# Nanobody mutations against a GntR family transcriptional regulator

A lysine projects from a helix of the target, a GntR family transcriptional regulator, into a cluster of aromatic, polar and acidic nanobody side chains. The surrounding site is largely helical and mixes charged residues with methionines and phenylalanines.

Target sequence: MNRDQFFFHDLSHFPIVTAKHGGAPDGYSASWIREMEMLVNNPQPFVLVVPDMRQEAGHEDRKAMVEWQTTNMPRLRARCRAFIAVERDAEALEKIRKRAEKMARAFDMPFLAVASATEAMQCAREVLGQAGPGGFNLS

Starting nanobody (VHH): QVQLQESGGGLVQAGGSLRLSCAVSGIIFRAANLYWYRQAPGKQRELVAIITFKGRTEYADSAKGRFTISRDNTKNTVYLQMDNLKPEDTAVYYCNALEMWFEYWGQGTQVTVSS

Folding the sequences together gives this model.
Amino acid sequence: MNRDQFFFHDLSHFPIVTAKHGGAPDGYSASWIREMEMLVNNPQPFVLVVPDMRQEAGHEDRKAMVEWQTTNMPRLRARCRAFIAVERDAEALEKIRKRAEKMARAFDMPFLAVASATEAMQCAREVLGQAGPGGFNLS
Amino acid sequence: QVQLQESGGGLVQAGGSLRLSCAVSGIIFRAANLYWYRQAPGKQRELVAIITFKGRTEYADSAKGRFTISRDNTKNTVYLQMDNLKPEDTAVYYCNALEMWFEYWGQGTQVTVSS
Repeated sequence: MNRDQFFFHDLSHFPIVTAKHGGAPDGYSASWIREMEMLVNNPQPFVLVVPDMRQEAGHEDRKAMVEWQTTNMPRLRARCRAFIAVERDAEALEKIRKRAEKMARAFDMPFLAVASATEAMQCAREVLGQAGPGGFNLS
Repeated sequence: QVQLQESGGGLVQAGGSLRLSCAVSGIIFRAANLYWYRQAPGKQRELVAIITFKGRTEYADSAKGRFTISRDNTKNTVYLQMDNLKPEDTAVYYCNALEMWFEYWGQGTQVTVSS
């Protein structure tokens, strides 16, 4: 994958993919969908970290992204090991955790919420199985 | 622009039935996961039933065997059929929709079950 073709996703820590949000023009969903297509077509599994859950997408862009995600959930399950949301405000985090539990139940894949970017990276590494021989091995 | 409008609540005698409806607009209804919650006076809001976008259903123990959740994607409407109602089912019933990370709530409809 060519990292220069990604504008709405930060691949600098691939297979941990961080969503970029803010300043997106109307109609950005087509480019976002193209990037998601490249991610799910890549054979290497990934984790998607969403650092800002604010609803800033225009109505039509929201619908387009929702339509793509719902239609392509089997492809997402095959490649995306988890969606991890970041929310620093404790009250908002509790609400997002409840939504994440609903999402995980509905789509049969991990949707998680954490309090910081540092915690999100740790959680992503655990989901990808990076706690293996490089960590503590008692055998 | 997103609206969830519940209807079908009211007063019913114990053993009776009610059908709640929730009409939804402003979302891609076929992509939404839909929920019924209820809140009795002095109690916490509790989940009653779930229907996912694929049509899989789940029920709270208190609802199993008596309540049926269903959806009609052509009418953008979710239903709760409530049979063999008991006084302890008295509550405000809330419709809830989750379209990916976007969550929406209705205003609620009162169900009152008299003895």

The lysine is target K102. Numbering runs sequentially along each chain and follows no antibody scheme, and all mutations are in the binder. Structures and outcomes are both computed, not measured, with each mutation judged by how a prediction model scores the interface.

## F102->L

F102->L, in CDR3, is predicted to be neutral, and the starting design remains the running best. The phenylalanine lies against target Q55, R62 and V66, whereas leucine reaches only R62. The ring's additional contacts therefore seem to contribute little.

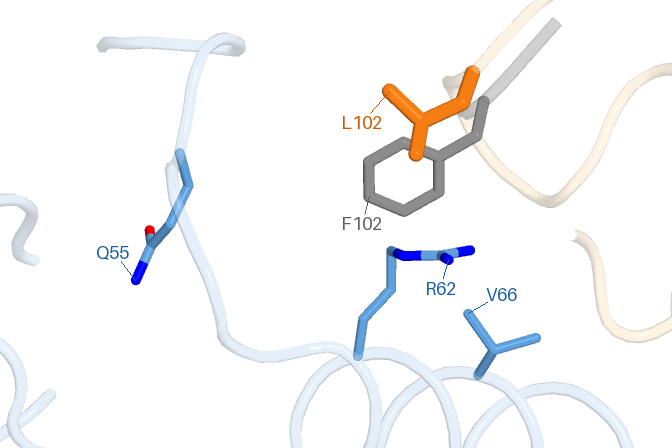
F102->L beside target Q55, R62 and V66, with the old side chain gray, the new one orange and target residues blue. Throughout, dashed lines are the polar contacts of just the one model drawn; the description keeps to bonds found in a majority of the models.

## A31->F

The CDR1 mutation A31->F leaves the score about level and is not kept. Alanine touches target T70, and phenylalanine extends this to E67 and T71. Binder I28 meanwhile loses target V66, which may offset the added packing.

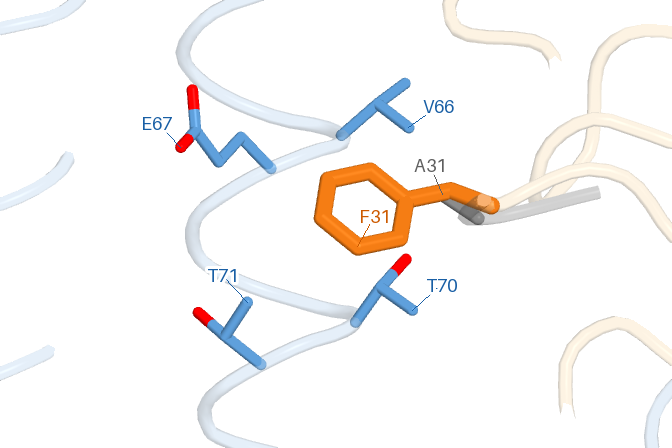
A31->F with target V66, E67, T70 and T71.

## E58->P

E58->P, in CDR2, is expected to hurt and is dropped. Glutamate rests against target R105 and forms a salt bridge with it, while proline makes no lasting contact. Binder R56 also loses its hydrogen bond to the R105 backbone, and binder E103 its salt bridge to target R99. New packing of binder W101 against target F83 and M103 apparently cannot compensate. Both the lost charge and proline's backbone constraint could contribute.

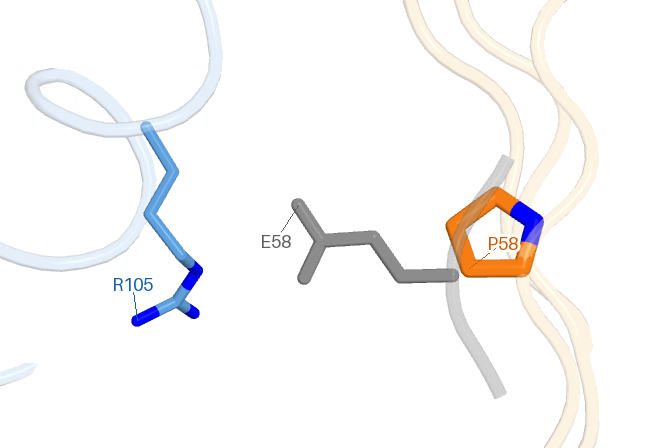
E58->P next to target R105.

## E103->F

With E103->F in CDR3, the modelled interaction gets much weaker, so glutamate stays. It lies along target R99 and pairs with the positive charges of both R99 and K102. The phenylalanine variant cannot be placed reliably on the target, suggesting that this basic patch needs an acidic partner.

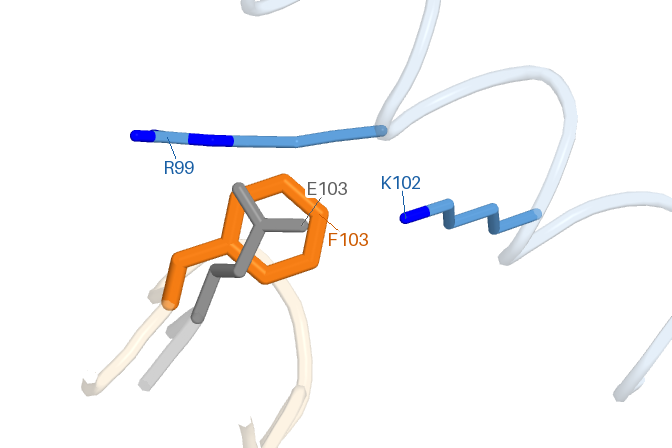
E103->F with target R99 and K102.

## F102->M

F102->M is superior by the score and becomes the running best. The CDR3 phenylalanine's contacts with target Q55, R62 and V66 disappear, and methionine finds no stable partner, but neighbouring binder W101 gains target I96. A flexible, unbranched side chain may let the loop settle in a way that phenylalanine and leucine do not. The contacts at the mutated position do not themselves explain the gain.

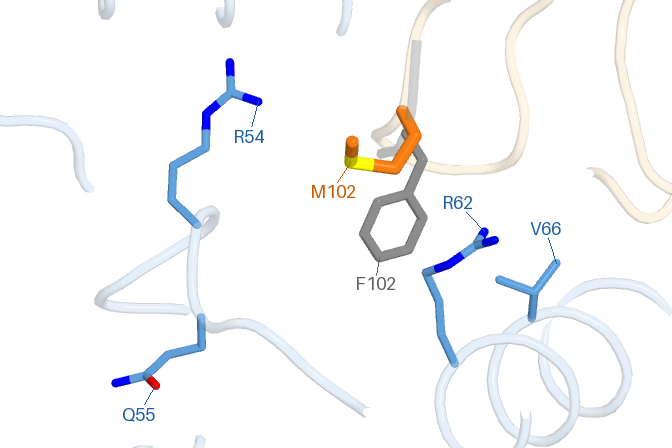
F102->M with target R54, Q55, R62 and V66.

## R30->K

R30->K, in CDR1, is expected to make little difference and is not adopted. Arginine forms a salt bridge with target E67, which lysine only grazes. That particular pairing appears dispensable, at least while the positive charge remains.

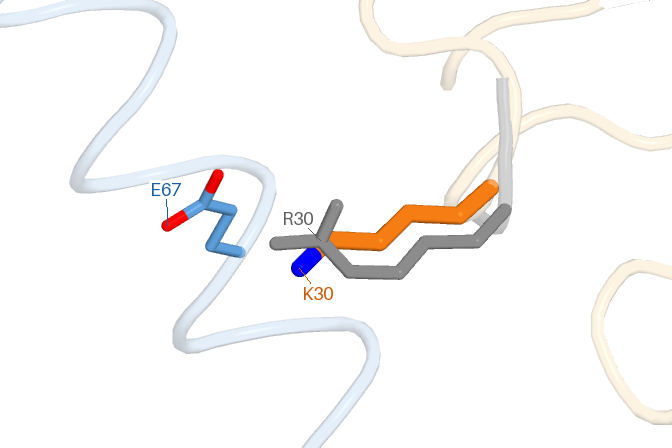
R30->K beside target E67.

## N33->I

The CDR1 variant N33->I is inferior by the score and is set aside. Both side chains touch target A106, so the contacts offer no clear cause. The position may accommodate a polar amide better than a branched hydrocarbon.

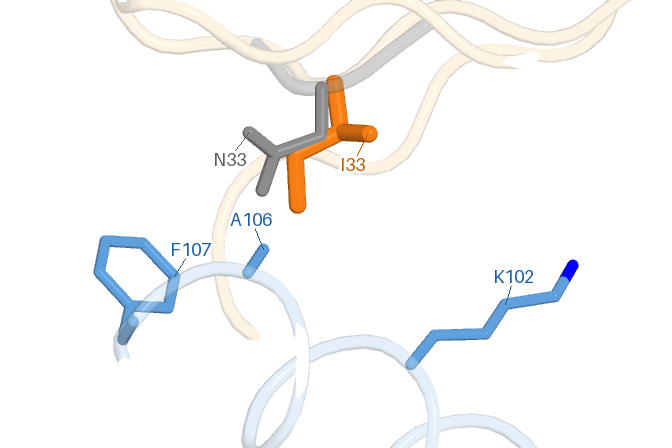
N33->I with target K102, A106 and F107.

## L98->W

L98->W, in CDR3, is predicted to be strongly deleterious and is discarded. Leucine nestles among target R99, K102 and M103, whereas tryptophan leaves the complex without a dependable arrangement. The indole is probably too bulky for the space against this helix.

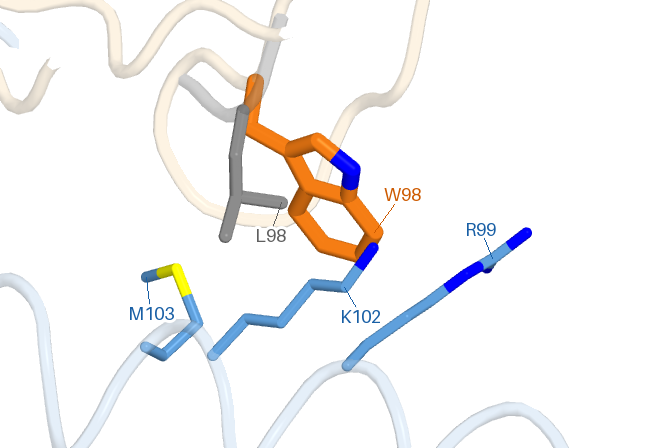
L98->W with target R99, K102 and M103.

## I28->T

After I28->T in CDR1, the modelled interaction is about as strong as before, and the running best stands. Isoleucine spans target K63, V66 and E67, while the smaller, polar threonine retains only E67. Binder I50 and E58 gain packing against target R105, so the lost contacts may be either minor or compensated.

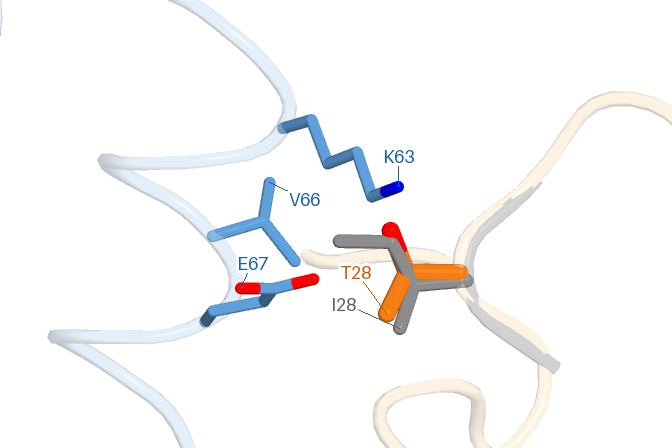
I28->T with target K63, V66 and E67.

## E103->R

The CDR3 charge reversal E103->R is expected to hurt severely and is not kept. In the running best, glutamate touches target R99 and forms a salt bridge with K102. With arginine, no trustworthy binding geometry emerges. Repulsion is plausible, but uncharged phenylalanine is also very costly here, which points to loss of the carboxylate as the shared cause.

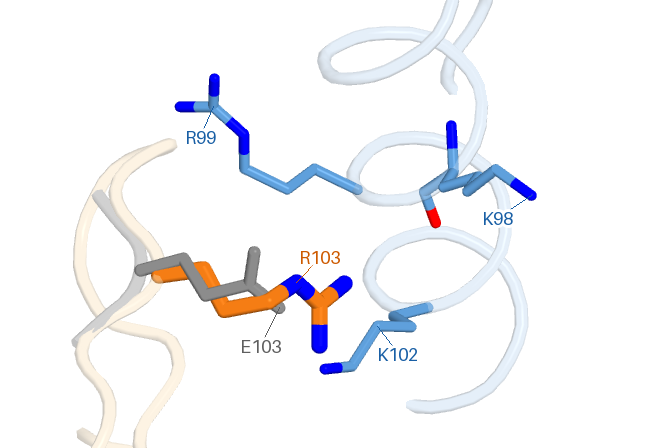
E103->R laid onto the earlier design's pose, with target K98, R99 and K102.

## E58->Y

E58->Y makes the modelled interaction weaker, and CDR2 keeps its glutamate. Tyrosine still leans against target R105 but cannot form the salt bridge. Together with the proline variant, this suggests that the position needs negative charge more than simple contact.

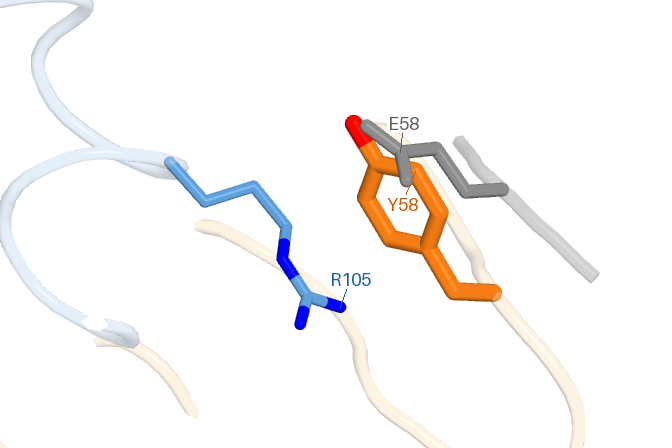
E58->Y beside target R105.

## T52->M

T52->M, in CDR2, is predicted to be deleterious and is left behind. Threonine contacts target A106, and methionine reaches both A106 and R105. The wider reach does not explain the decline, although a long side chain might crowd this part of the interface.

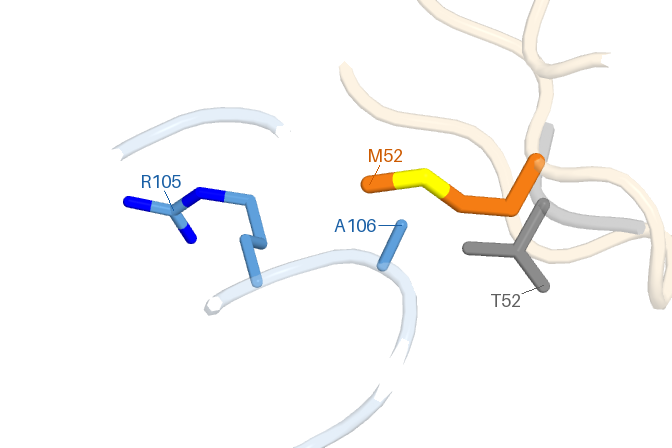
T52->M with target R105 and A106.

## E99->D

E99->D, in CDR3, is predicted to be beneficial and joins F102->M in the running best. The shorter acid stays against target V66 but gives up the salt bridge to R62. Binder F53 gains target M73 and binder W101 gains target M65, while binder I28 loses target V66 and E67 and binder T52 loses target A106. The benefit may come from a shift that seats the aromatic residues against the target's methionines.

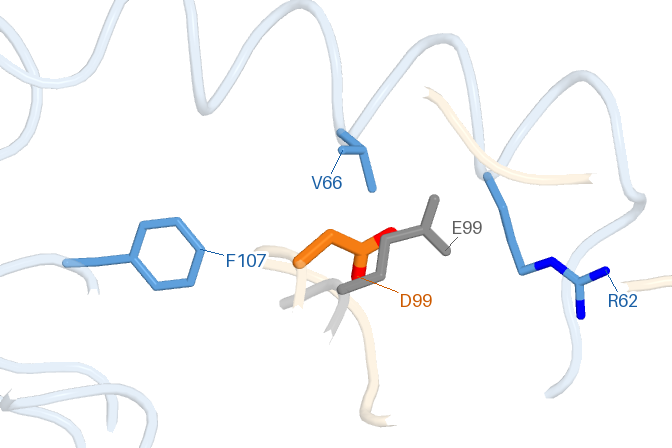
E99->D with target R62, V66 and F107.

## F53->Y

The modelled interaction gets stronger with F53->Y, and this CDR2 mutation is carried forward. The ring keeps target T70 and F107 but leaves M73. Binder R56 regains its hydrogen bond to the backbone of target R105, binder E58 regains its salt bridge to that arginine, and binder M100 picks up target F83. A close approach between the like charges of binder K54 and target R77 also disappears. The added hydroxyl may thus act indirectly, by adjusting how the loop sits.

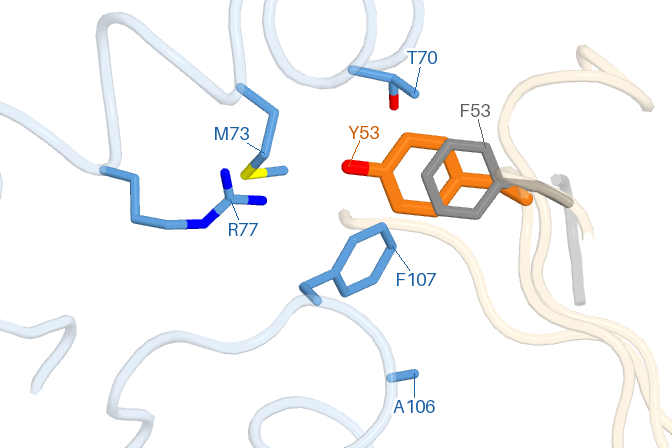
F53->Y with target T70, M73, R77, A106 and F107.

## L98->Q

L98->Q is inferior to the running best by the score and is not retained. Glutamine touches target K102 and M103 just as the CDR3 leucine does, and binder Y53 even gains a hydrogen bond to target R77. The likely cost is a polar amide placed against methionine and the aliphatic stem of lysine. Taken with the tryptophan variant, this suggests that both size and hydrophobicity matter here.

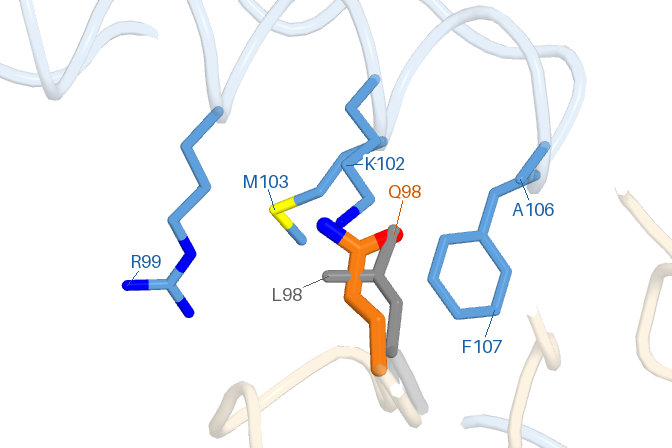
L98->Q with target R99, K102, M103, A106 and F107.

## F102->M/E99->D/F53->Y

The best design overall carries F102->M/E99->D/F53->Y. It is far superior to the start by the score, and its interface is predicted with confidence.

Final sequence: QVQLQESGGGLVQAGGSLRLSCAVSGIIFRAANLYWYRQAPGKQRELVAIITYKGRTEYADSAKGRFTISRDNTKNTVYLQMDNLKPEDTAVYYCNALDMWMEYWGQGTQVTVSS

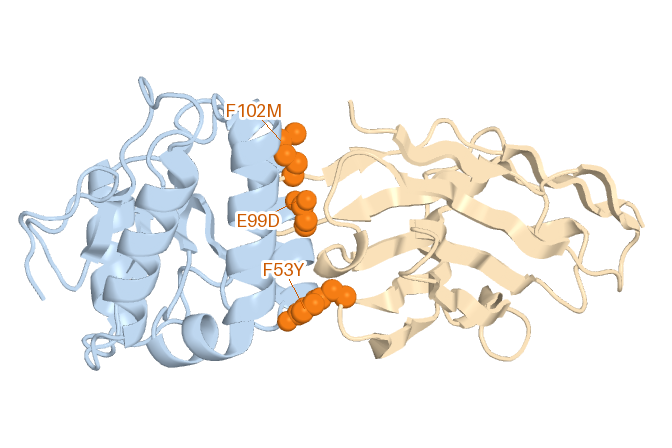
The final complex, with the target pale blue, the binder pale orange and the side chains from F102->M/E99->D/F53->Y as orange spheres.

## What the predictions favor

The predictions favor acids facing the target's basic helix, with binder E103 at target K102 and binder E58 at target R105. Beside target K102 and M103, they prefer a medium-sized hydrophobic residue, binder L98. Binder Y35, Y37 and N96 complete the lysine's surroundings, while binder M100 and W101 cover nonpolar surface that includes target M65, V66, M73, F83, F107 and F111. These latter binder residues are never mutated, so their importance is inferred from the model alone.

Binder positions 53, 99 and 102 fare best with tyrosine, aspartate and methionine respectively, apparently by helping other residues settle. Positions 28, 30 and 31 tolerate the mutations tried but gain nothing from them. The binder changes to avoid are removing the acid at 58 or 103, putting a bulky or polar residue at 98, and replacing the small polar N33 or T52 with a larger hydrophobic one. Matched charge and fit appear to count for more at this site than added contacts.